Biochemist: The target is Endonuclease III from the TACK group.

Target sequence: MSLPGIGPKTADILLLFCAGKPVLPVDTHVNRVSKRLGLVSLDDKDYDSIRMKLEGLYAPEDYFAVHMLFIALGRKYCKALKPLCNLCPLNGLCPSAKF

Starting nanobody, numbered sequentially along the chain: EVKLVESGGGLVQPGGSLRLSCAASGSSLPIDLMGWYRQTPGKQRDLVADIDIYGFTDYGDSVKGRFTISRDNTKNTVYLQMNSLKPEDTAVYYCYGENSIGNHYWGQGTQVTVSS

A model of the two together, with the target as the first chain:
């Protein structure tokens, strides 16, 4: 595996998936979904700030599941363009839901 | 400064194939989601296909089974193999990228024309 382009998100993915370390990596789906759900400020543009905020909301043993569930939600329903809020299982709780 | 550069568009007859490429450069953060949207005049851009860094894909309904998206993370490049092309596939195809903190990037677009 090449090392060029290794940044803090890539390091966090390696720590979580390979080393079992208690981190909650932020990818595009995690960022978008957590902001739309009101868990992180929409104007936060700092990767480490977003990650630490989310880590503060969940127990470390849940980080992997939360990460994967945000990704699944973002891929299937909470899309960047034309979100499918009418089909989203969290639409009753989401402050950003649009029908 | 992030730059998305498309290539591979052109004119093809119905039933033919094309392969689009999109290379990304200039990002200090990984571009987690890459893919293509397409646009015909007077309409909004519609999803064609996307792929994330885990290899998960999504396709627009009209292209499922005919188009295949793939990704080479070592080259920061995404590919769209377009088979069994139809006149309805004629559009400008835009490369799209989204990084881990929500920045969105678009290429300049490449024309695909399916006509006899």
């Amino acid at each position: 595996m090449s090392l060029p382009g290794i940044g803090p998100k890539t390091a966090d993915i390696l720590l979580l998936f390979c080393a079992g370390k208690p981190v909650l990596p932020v990818d595009t789906h995690v960022n978008r979904v957590s902001k739309r759900l009101g868990l992180v400020s929409l104007d936060d543009k700092d990767y480490d700030s977003i990650r630490m905020k989310l880590e503060g909301l969940y127990a470390p043993e849940d980080y992997f599941a939360v990460h994967m569930l945000f990704i699944a939600l973002g891929r299937k329903y909470c899309k960047a363009l034309k979100p499918l809020c009418n089909l989203c299982p969290l639409n009753g709780l989401c402050p950003s839901a649009k029908f | 400064e992030v730059k998305l550069v498309e290539s591979g568009g052109g004119l093809v007859q119905p039933g033919g194939s094309l392969r689009l490429s999109c290379a990304a450069s200039g990002s200090s953060l990984p571009i987690d989601l890459m893919g293509w949207y397409r646009q015909t005049p007077g309409k909004q851009r519609d999803l064609v296909a996307d792929i994330d860094i885990y290899g998960f894909t999504d396709y627009g309904d009209s292209v499922k089974g005919r188009f295949t998206i793939s990704r080479d993370n070592t080259k920061n490049t995404v590919y769209l193999q377009m088979n069994s092309l139809k006149p309805e596939d004629t559009a400008v195809y835009y490369c799209y990228g989204e990084n881990s903190i929500g920045n969105h990037y678009w290429g300049q677009g490449t024309q695909v024309t399916v006509s006899s």

Structural biologist: The structures and binding effects are all computed predictions, which only experiments could confirm.

Biochemist: What does I101Y do in the binder's CDR3?

Structural biologist: I101 rests against the target's K45 and Y47. With tyrosine there, the design scores below its parent, the starting nanobody. No reliable binding pose emerges, so I can only infer that the large ring fits this spot poorly.

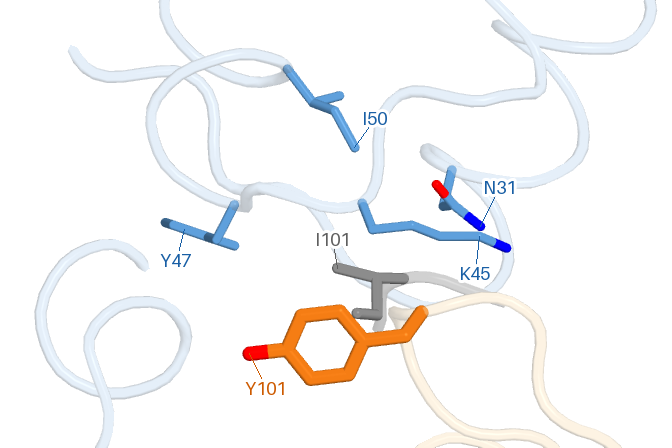
I101Y, with the old side chain in gray, the new one in orange, and target residues N31, K45, Y47 and I50 in blue. Dashes in these pictures mark polar contacts in a single prediction; the text goes by what most predictions agree on, which may be fewer bonds.

Biochemist: And L33W, in CDR1?

Structural biologist: L33 touches the target's H29. This design also comes in below the parent. Its placement is uncertain, but tryptophan may need more room than the site offers.

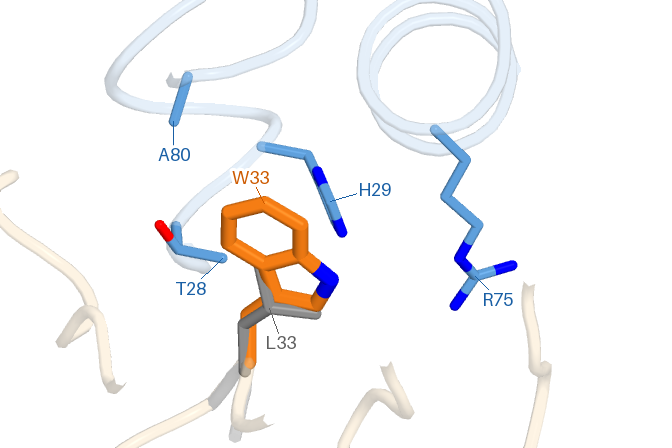
L33W with target residues T28, H29, R75 and A80.

Biochemist: What about I101A?

Structural biologist: This trims the isoleucine lying against target K45 and Y47, and it scores below the parent. The new contacts can't be assigned. Alanine may give up nonpolar contact while offering no polar interaction in return.

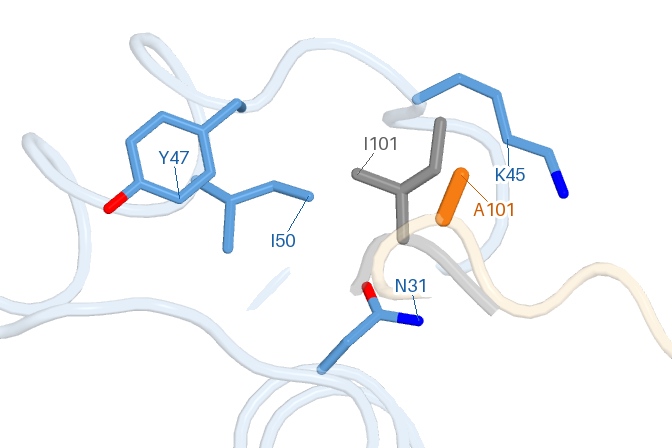
I101A with target residues N31, K45, Y47 and I50.

Biochemist: How does D32V fare in CDR1?

Structural biologist: D32 forms a salt bridge with the target's K9, touches its D27 and T28, and hydrogen-bonds to the T28 backbone. Valine puts the design below the parent, with no dependable pose. Its side chain can't make either polar interaction, which may explain the drop.

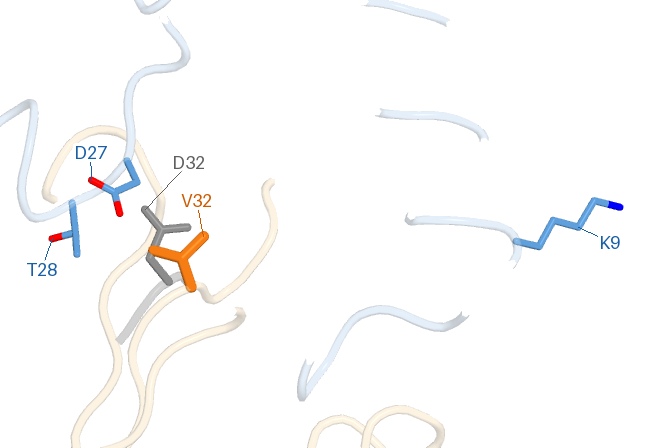
D32V with target residues K9, D27 and T28.

Biochemist: And D32L?

Structural biologist: It replaces the same aspartate beside target K9, D27 and T28, and likewise scores below the parent. The complex is unresolved. Leucine branches much as aspartate does, so I suspect the site needs polar chemistry as well as shape.

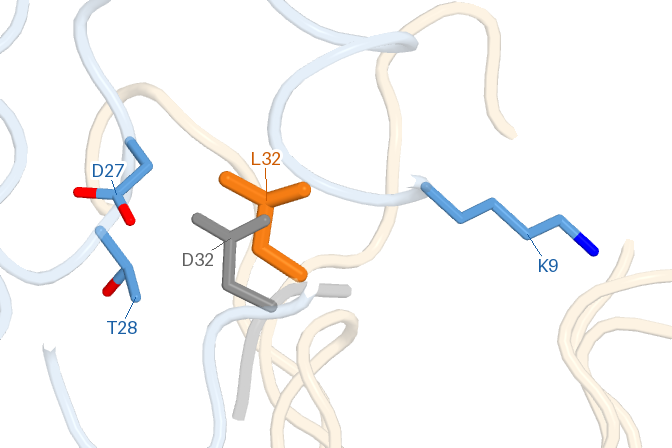
D32L with target residues K9, D27 and T28.

Biochemist: What happens with N103E in CDR3?

Structural biologist: N103 has no consistent target contact in this parent. The design scores about level, so the parent stays. Glutamate finds no steady partner either, which probably explains the indifference, although binder S100 loses touch with target D27.

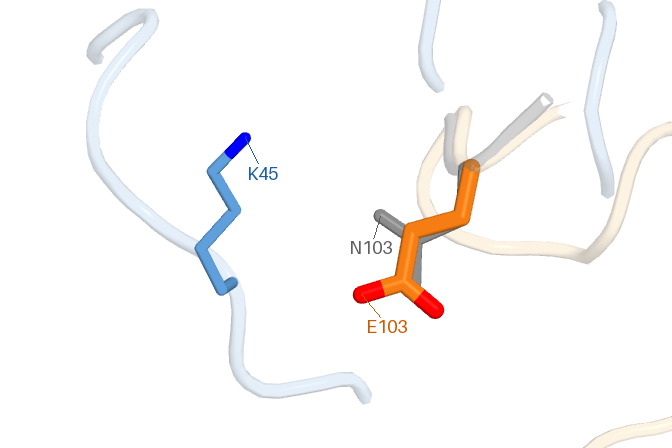
N103E with target residue K45.

Biochemist: What about F56S in CDR2?

Structural biologist: F56 lies against the target's R75 and hydrogen-bonds to it through its own backbone. Serine scores below the parent and leaves the docking uncertain. It could still offer the backbone bond, so the likelier loss is the ring, a good surface for arginine to lie along.

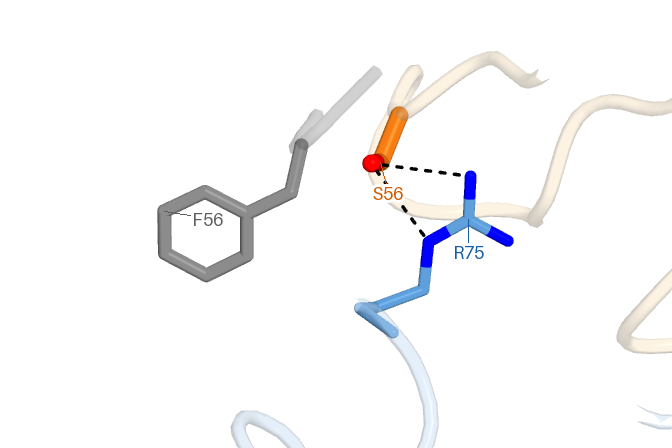
F56S with target residue R75.

Biochemist: Staying in CDR2, what does Y54D do?

Structural biologist: Y54 sits against the target's I13, F17 and I71 and hydrogen-bonds to its H67. The design scores above the parent and takes its place. D54 trades those contacts for a salt bridge with target R75. Binder D52 gains a hydrogen bond to target H29, and binder Y96 meets target A80 and L81.

There are losses too: binder D32 gives up its bridge to target K9, binder L33 its contact with target H29, and binder T57 its backbone bond to R75. Extra negative charge beside the arginine plausibly outweighs them, though the wider rearrangement may contribute.

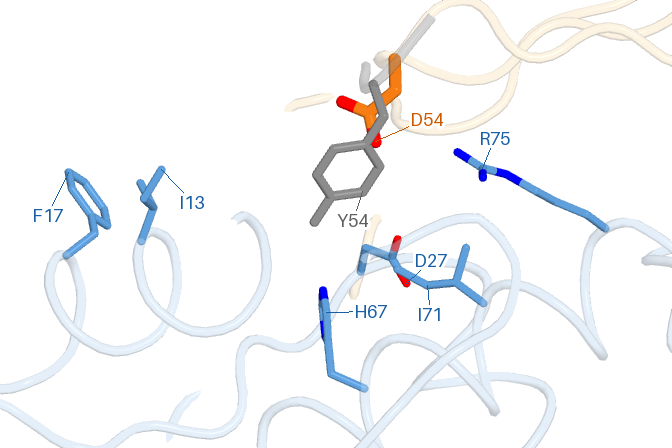
Y54D with target residues I13, F17, D27, H67, I71 and R75.

Biochemist: With Y54D carried forward, how does D54E compare?

Structural biologist: D54 pairs with target R75. Glutamate scores roughly even with the parent, and aspartate stays. The salt bridge persists, suggesting that charge matters more here than exact length.

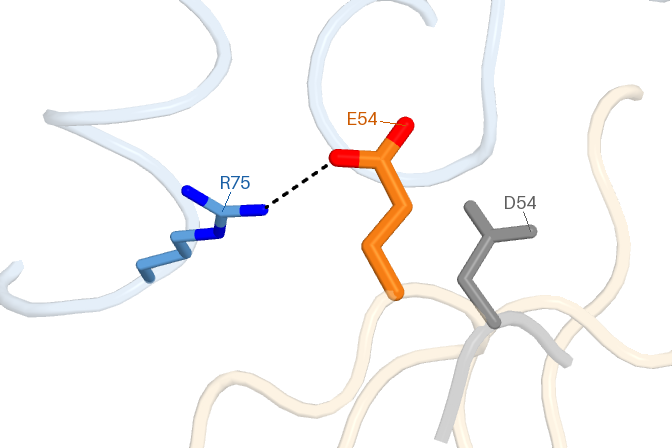
D54E with target residue R75.

Biochemist: And L33I?

Structural biologist: In this parent, L33 only grazes the target's T28 and A80. Isoleucine scores below the parent and yields no trustworthy pose. Such light contacts don't explain that. Perhaps branching near the backbone, like tryptophan's bulk, disturbs the local fit.

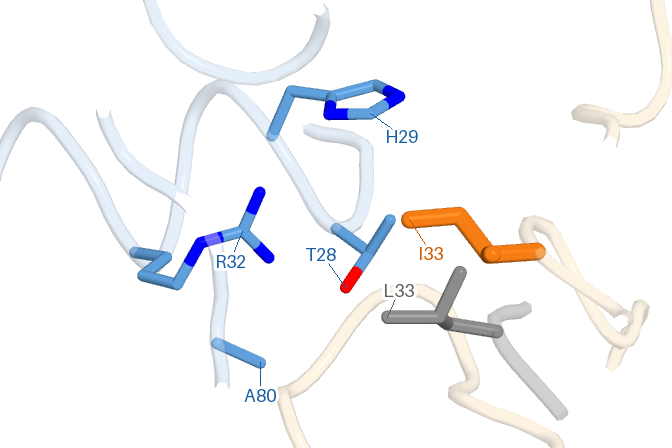
L33I with target residues T28, H29, R32 and A80.

Biochemist: What does N99G do in CDR3?

Structural biologist: N99 hydrogen-bonds to target T28 through its backbone. The design is about level with the parent and isn't kept. Glycine preserves the bond, so the side chain seems dispensable. Binder D50 gains a salt bridge to target K79 and binder E98 settles against target R32, while binder Y96 and N103 lose their links to target L81 and K45, respectively.

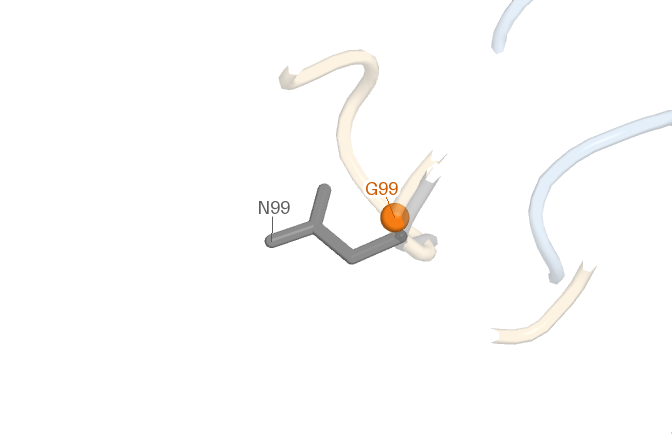
N99G, with no target residue near enough to be drawn.

Biochemist: What about D32T?

Structural biologist: D32 now touches target T28 and hydrogen-bonds to its backbone. Threonine scores far below the parent, and the binder can't be placed reliably. Since the bridge to target K9 is already absent, the carboxylate's backbone bond looks important, and a hydroxyl seems a poor replacement.

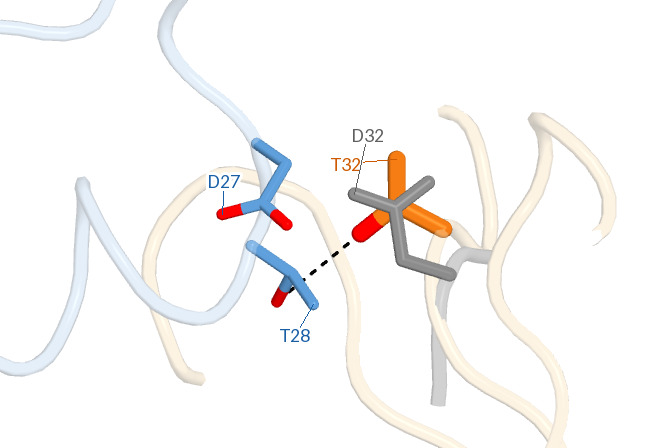
D32T with target residues D27 and T28.

Biochemist: How does I101S fare?

Structural biologist: Here I101 contacts the target's K45, Y47 and I50, and its backbone bonds to target K35. Serine scores on a par with the parent, which stays. It only brushes target N31, K35 and K45.

Elsewhere, binder L33 regains target H29, binder D50 pairs with target K79, and the binder's S100 backbone bonds to target N31, while binder Y96 and N103 let go of target L81 and K45. The gains may offset the lost packing. Alanine's drop comes from a different parent, so the two small residues aren't directly comparable.

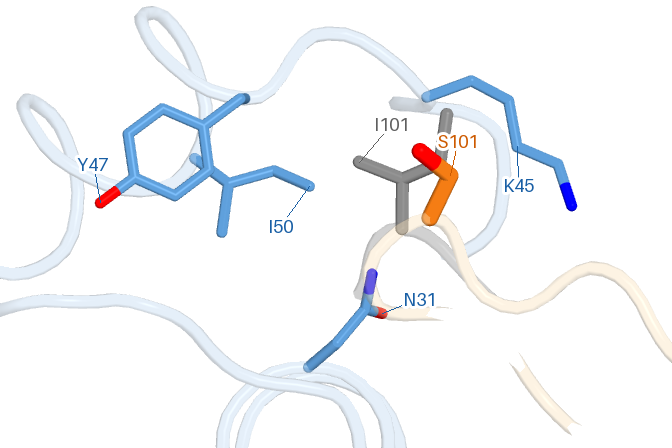
I101S with target residues N31, K45, Y47 and I50.

Biochemist: And D32Y?

Structural biologist: Again the aspartate bonded to the target's T28 backbone is replaced. The design lands far below the parent, without a credible pose. Bulk may add to the problem, but losing the carboxylate is common to all four substitutions here.

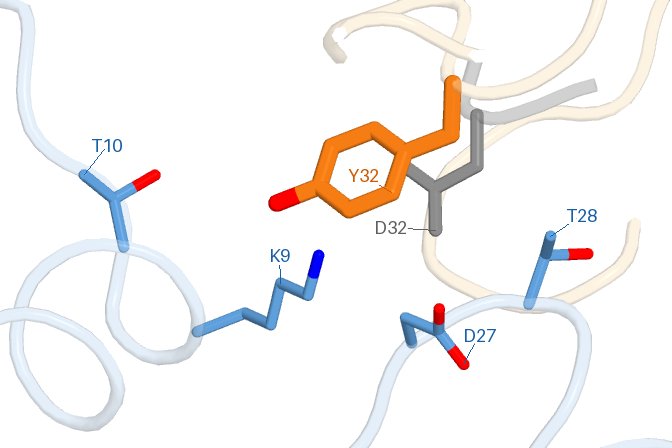
D32Y with target residues K9, T10, D27 and T28.

Biochemist: What happens with N99L?

Structural biologist: N99 offers its backbone to target T28. Leucine scores about the same as the parent and isn't adopted. The bond survives, as with glycine, again suggesting that the main chain does the work. Binder D50 picks up target K79 and binder I101 meets target N31, but binder Y96, I101 and N103 lose their respective links to target L81, K35 and K45.

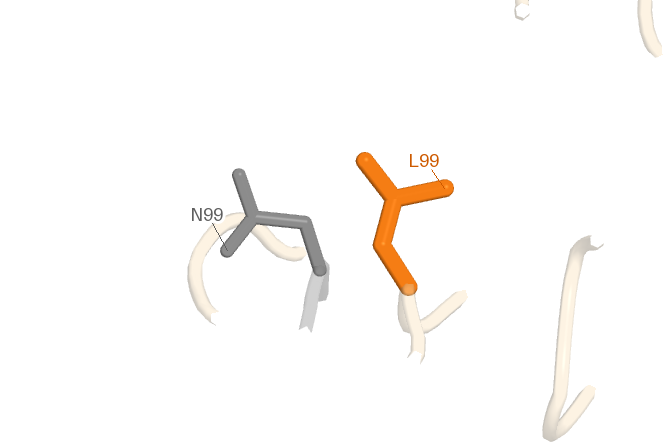
N99L, with no target residue within drawing range.

Biochemist: Next door in CDR3, what about S100I?

Structural biologist: S100 touches the target's D27. Isoleucine leaves the design about level, so the parent is unchanged. It reaches target Y47 as well as D27, and the binder's I101 backbone bonds to target N31, but binder Y96 slips off target L81. These changes may cancel out.

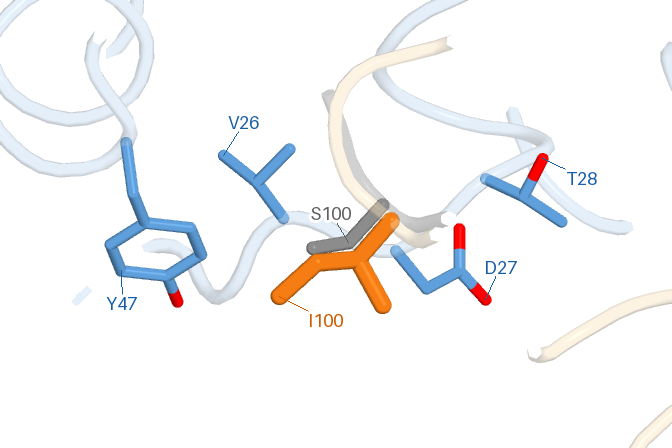
S100I with target residues V26, D27, T28 and Y47.

Biochemist: What does D52N do in CDR2?

Structural biologist: D52 hydrogen-bonds to target H29 and forms a salt bridge with target R75. Asparagine scores far below the parent, with no well-defined complex. It is nearly the same size but neutral, so the negative charge is probably what this position needs.

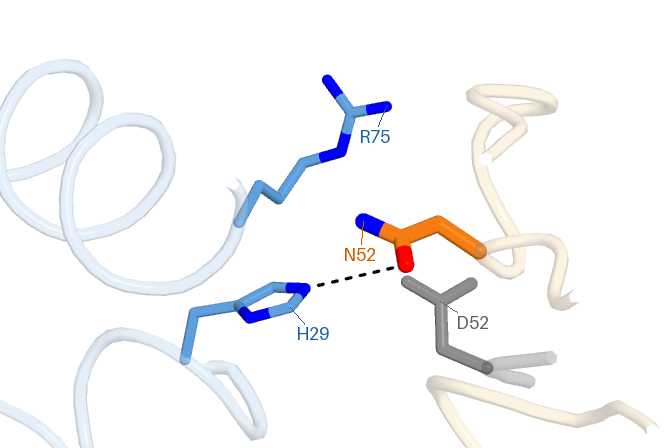
D52N with target residues H29 and R75.

Biochemist: And S100H?

Structural biologist: This replaces the serine against target D27. It scores above the parent and is carried forward. Histidine contacts target D27 and Y47, and the binder's G102 backbone gains a hydrogen bond to target K45. Isoleucine reaches the same pair without benefit, so touching Y47 is apparently insufficient. A polar ring may better suit an aspartate and a tyrosine, or the new backbone bond may be responsible.

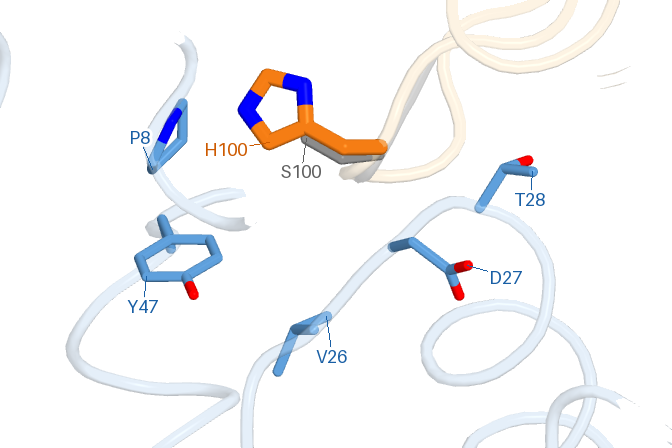
S100H, with the old binder laid onto the new pose, beside target residues P8, V26, D27, T28 and Y47.

Biochemist: On the Y54D/S100H parent, what does D58F do?

Structural biologist: D58, in CDR2, forms a salt bridge with target K79. Phenylalanine scores above the parent and is retained. Its ring lies against target K76, K79 and L84, probably exploiting the lysines' hydrocarbon stems. Binder D50 now pairs with K79, binder L47 touches that lysine too, and binder Y37 bonds to the target's L81 backbone.

A close approach of like charges between binder D32 and target D27 also disappears. Together these changes seem to outweigh losing the binder's R45 backbone bond to target K82 and binder Y96's contact with L81.

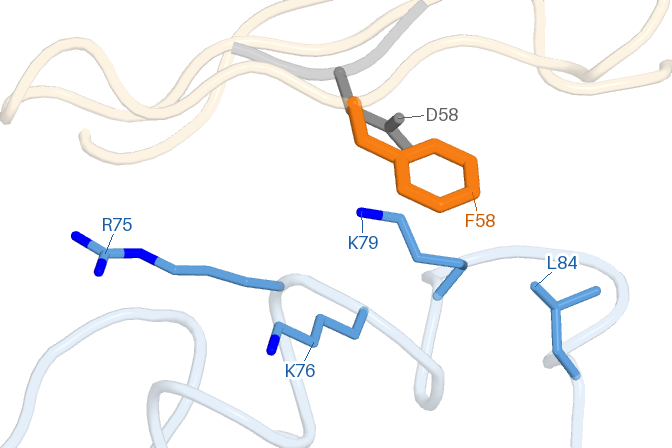
D58F with target residues R75, K76, K79 and L84.

Biochemist: Which design comes out best overall?

Structural biologist: Y54D/D58F/S100H, which scores far above the starting nanobody. Its interface is predicted with moderate confidence.

Final sequence: EVKLVESGGGLVQPGGSLRLSCAASGSSLPIDLMGWYRQTPGKQRDLVADIDIDGFTFYGDSVKGRFTISRDNTKNTVYLQMNSLKPEDTAVYYCYGENHIGNHYWGQGTQVTVSS

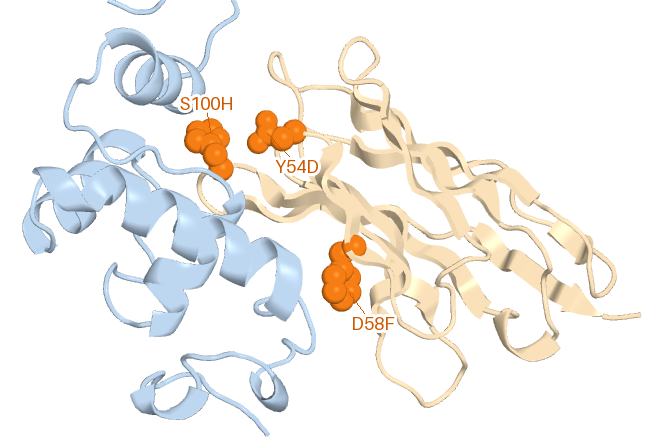
The whole final complex, with the target in pale blue, the binder in pale orange, and the side chains changed by Y54D/D58F/S100H as orange spheres.

Biochemist: So what does this target want from a binder?

Structural biologist: The predictions favor acidic and aromatic side chains around the target's R75: on the binder, aspartate at 52, either acid at 54 and phenylalanine at 56. Another phenylalanine at 58 suits target K76, K79 and L84, with binder D50 supplying the countercharge. A basic patch can thus offer nonpolar surface as well as salt bridges.

Around target D27, T28 and Y47, they favor binder aspartate at 32 and histidine at 100. Isoleucine serves at 101, though serine is tolerated after Y54D. Binder E98 pairs with target R32, and the framework's Y37, W106 and D46 meet the target's L81 and K82 loop, but no substitution tests their importance. Binder positions 99 and 103 tolerate the substitutions tried.

For predicted binding, avoid removing the binder's carboxylates at 32 and 52 above all. Serine at 56, tryptophan or isoleucine in place of L33, and tyrosine or alanine at 101 are also disfavored.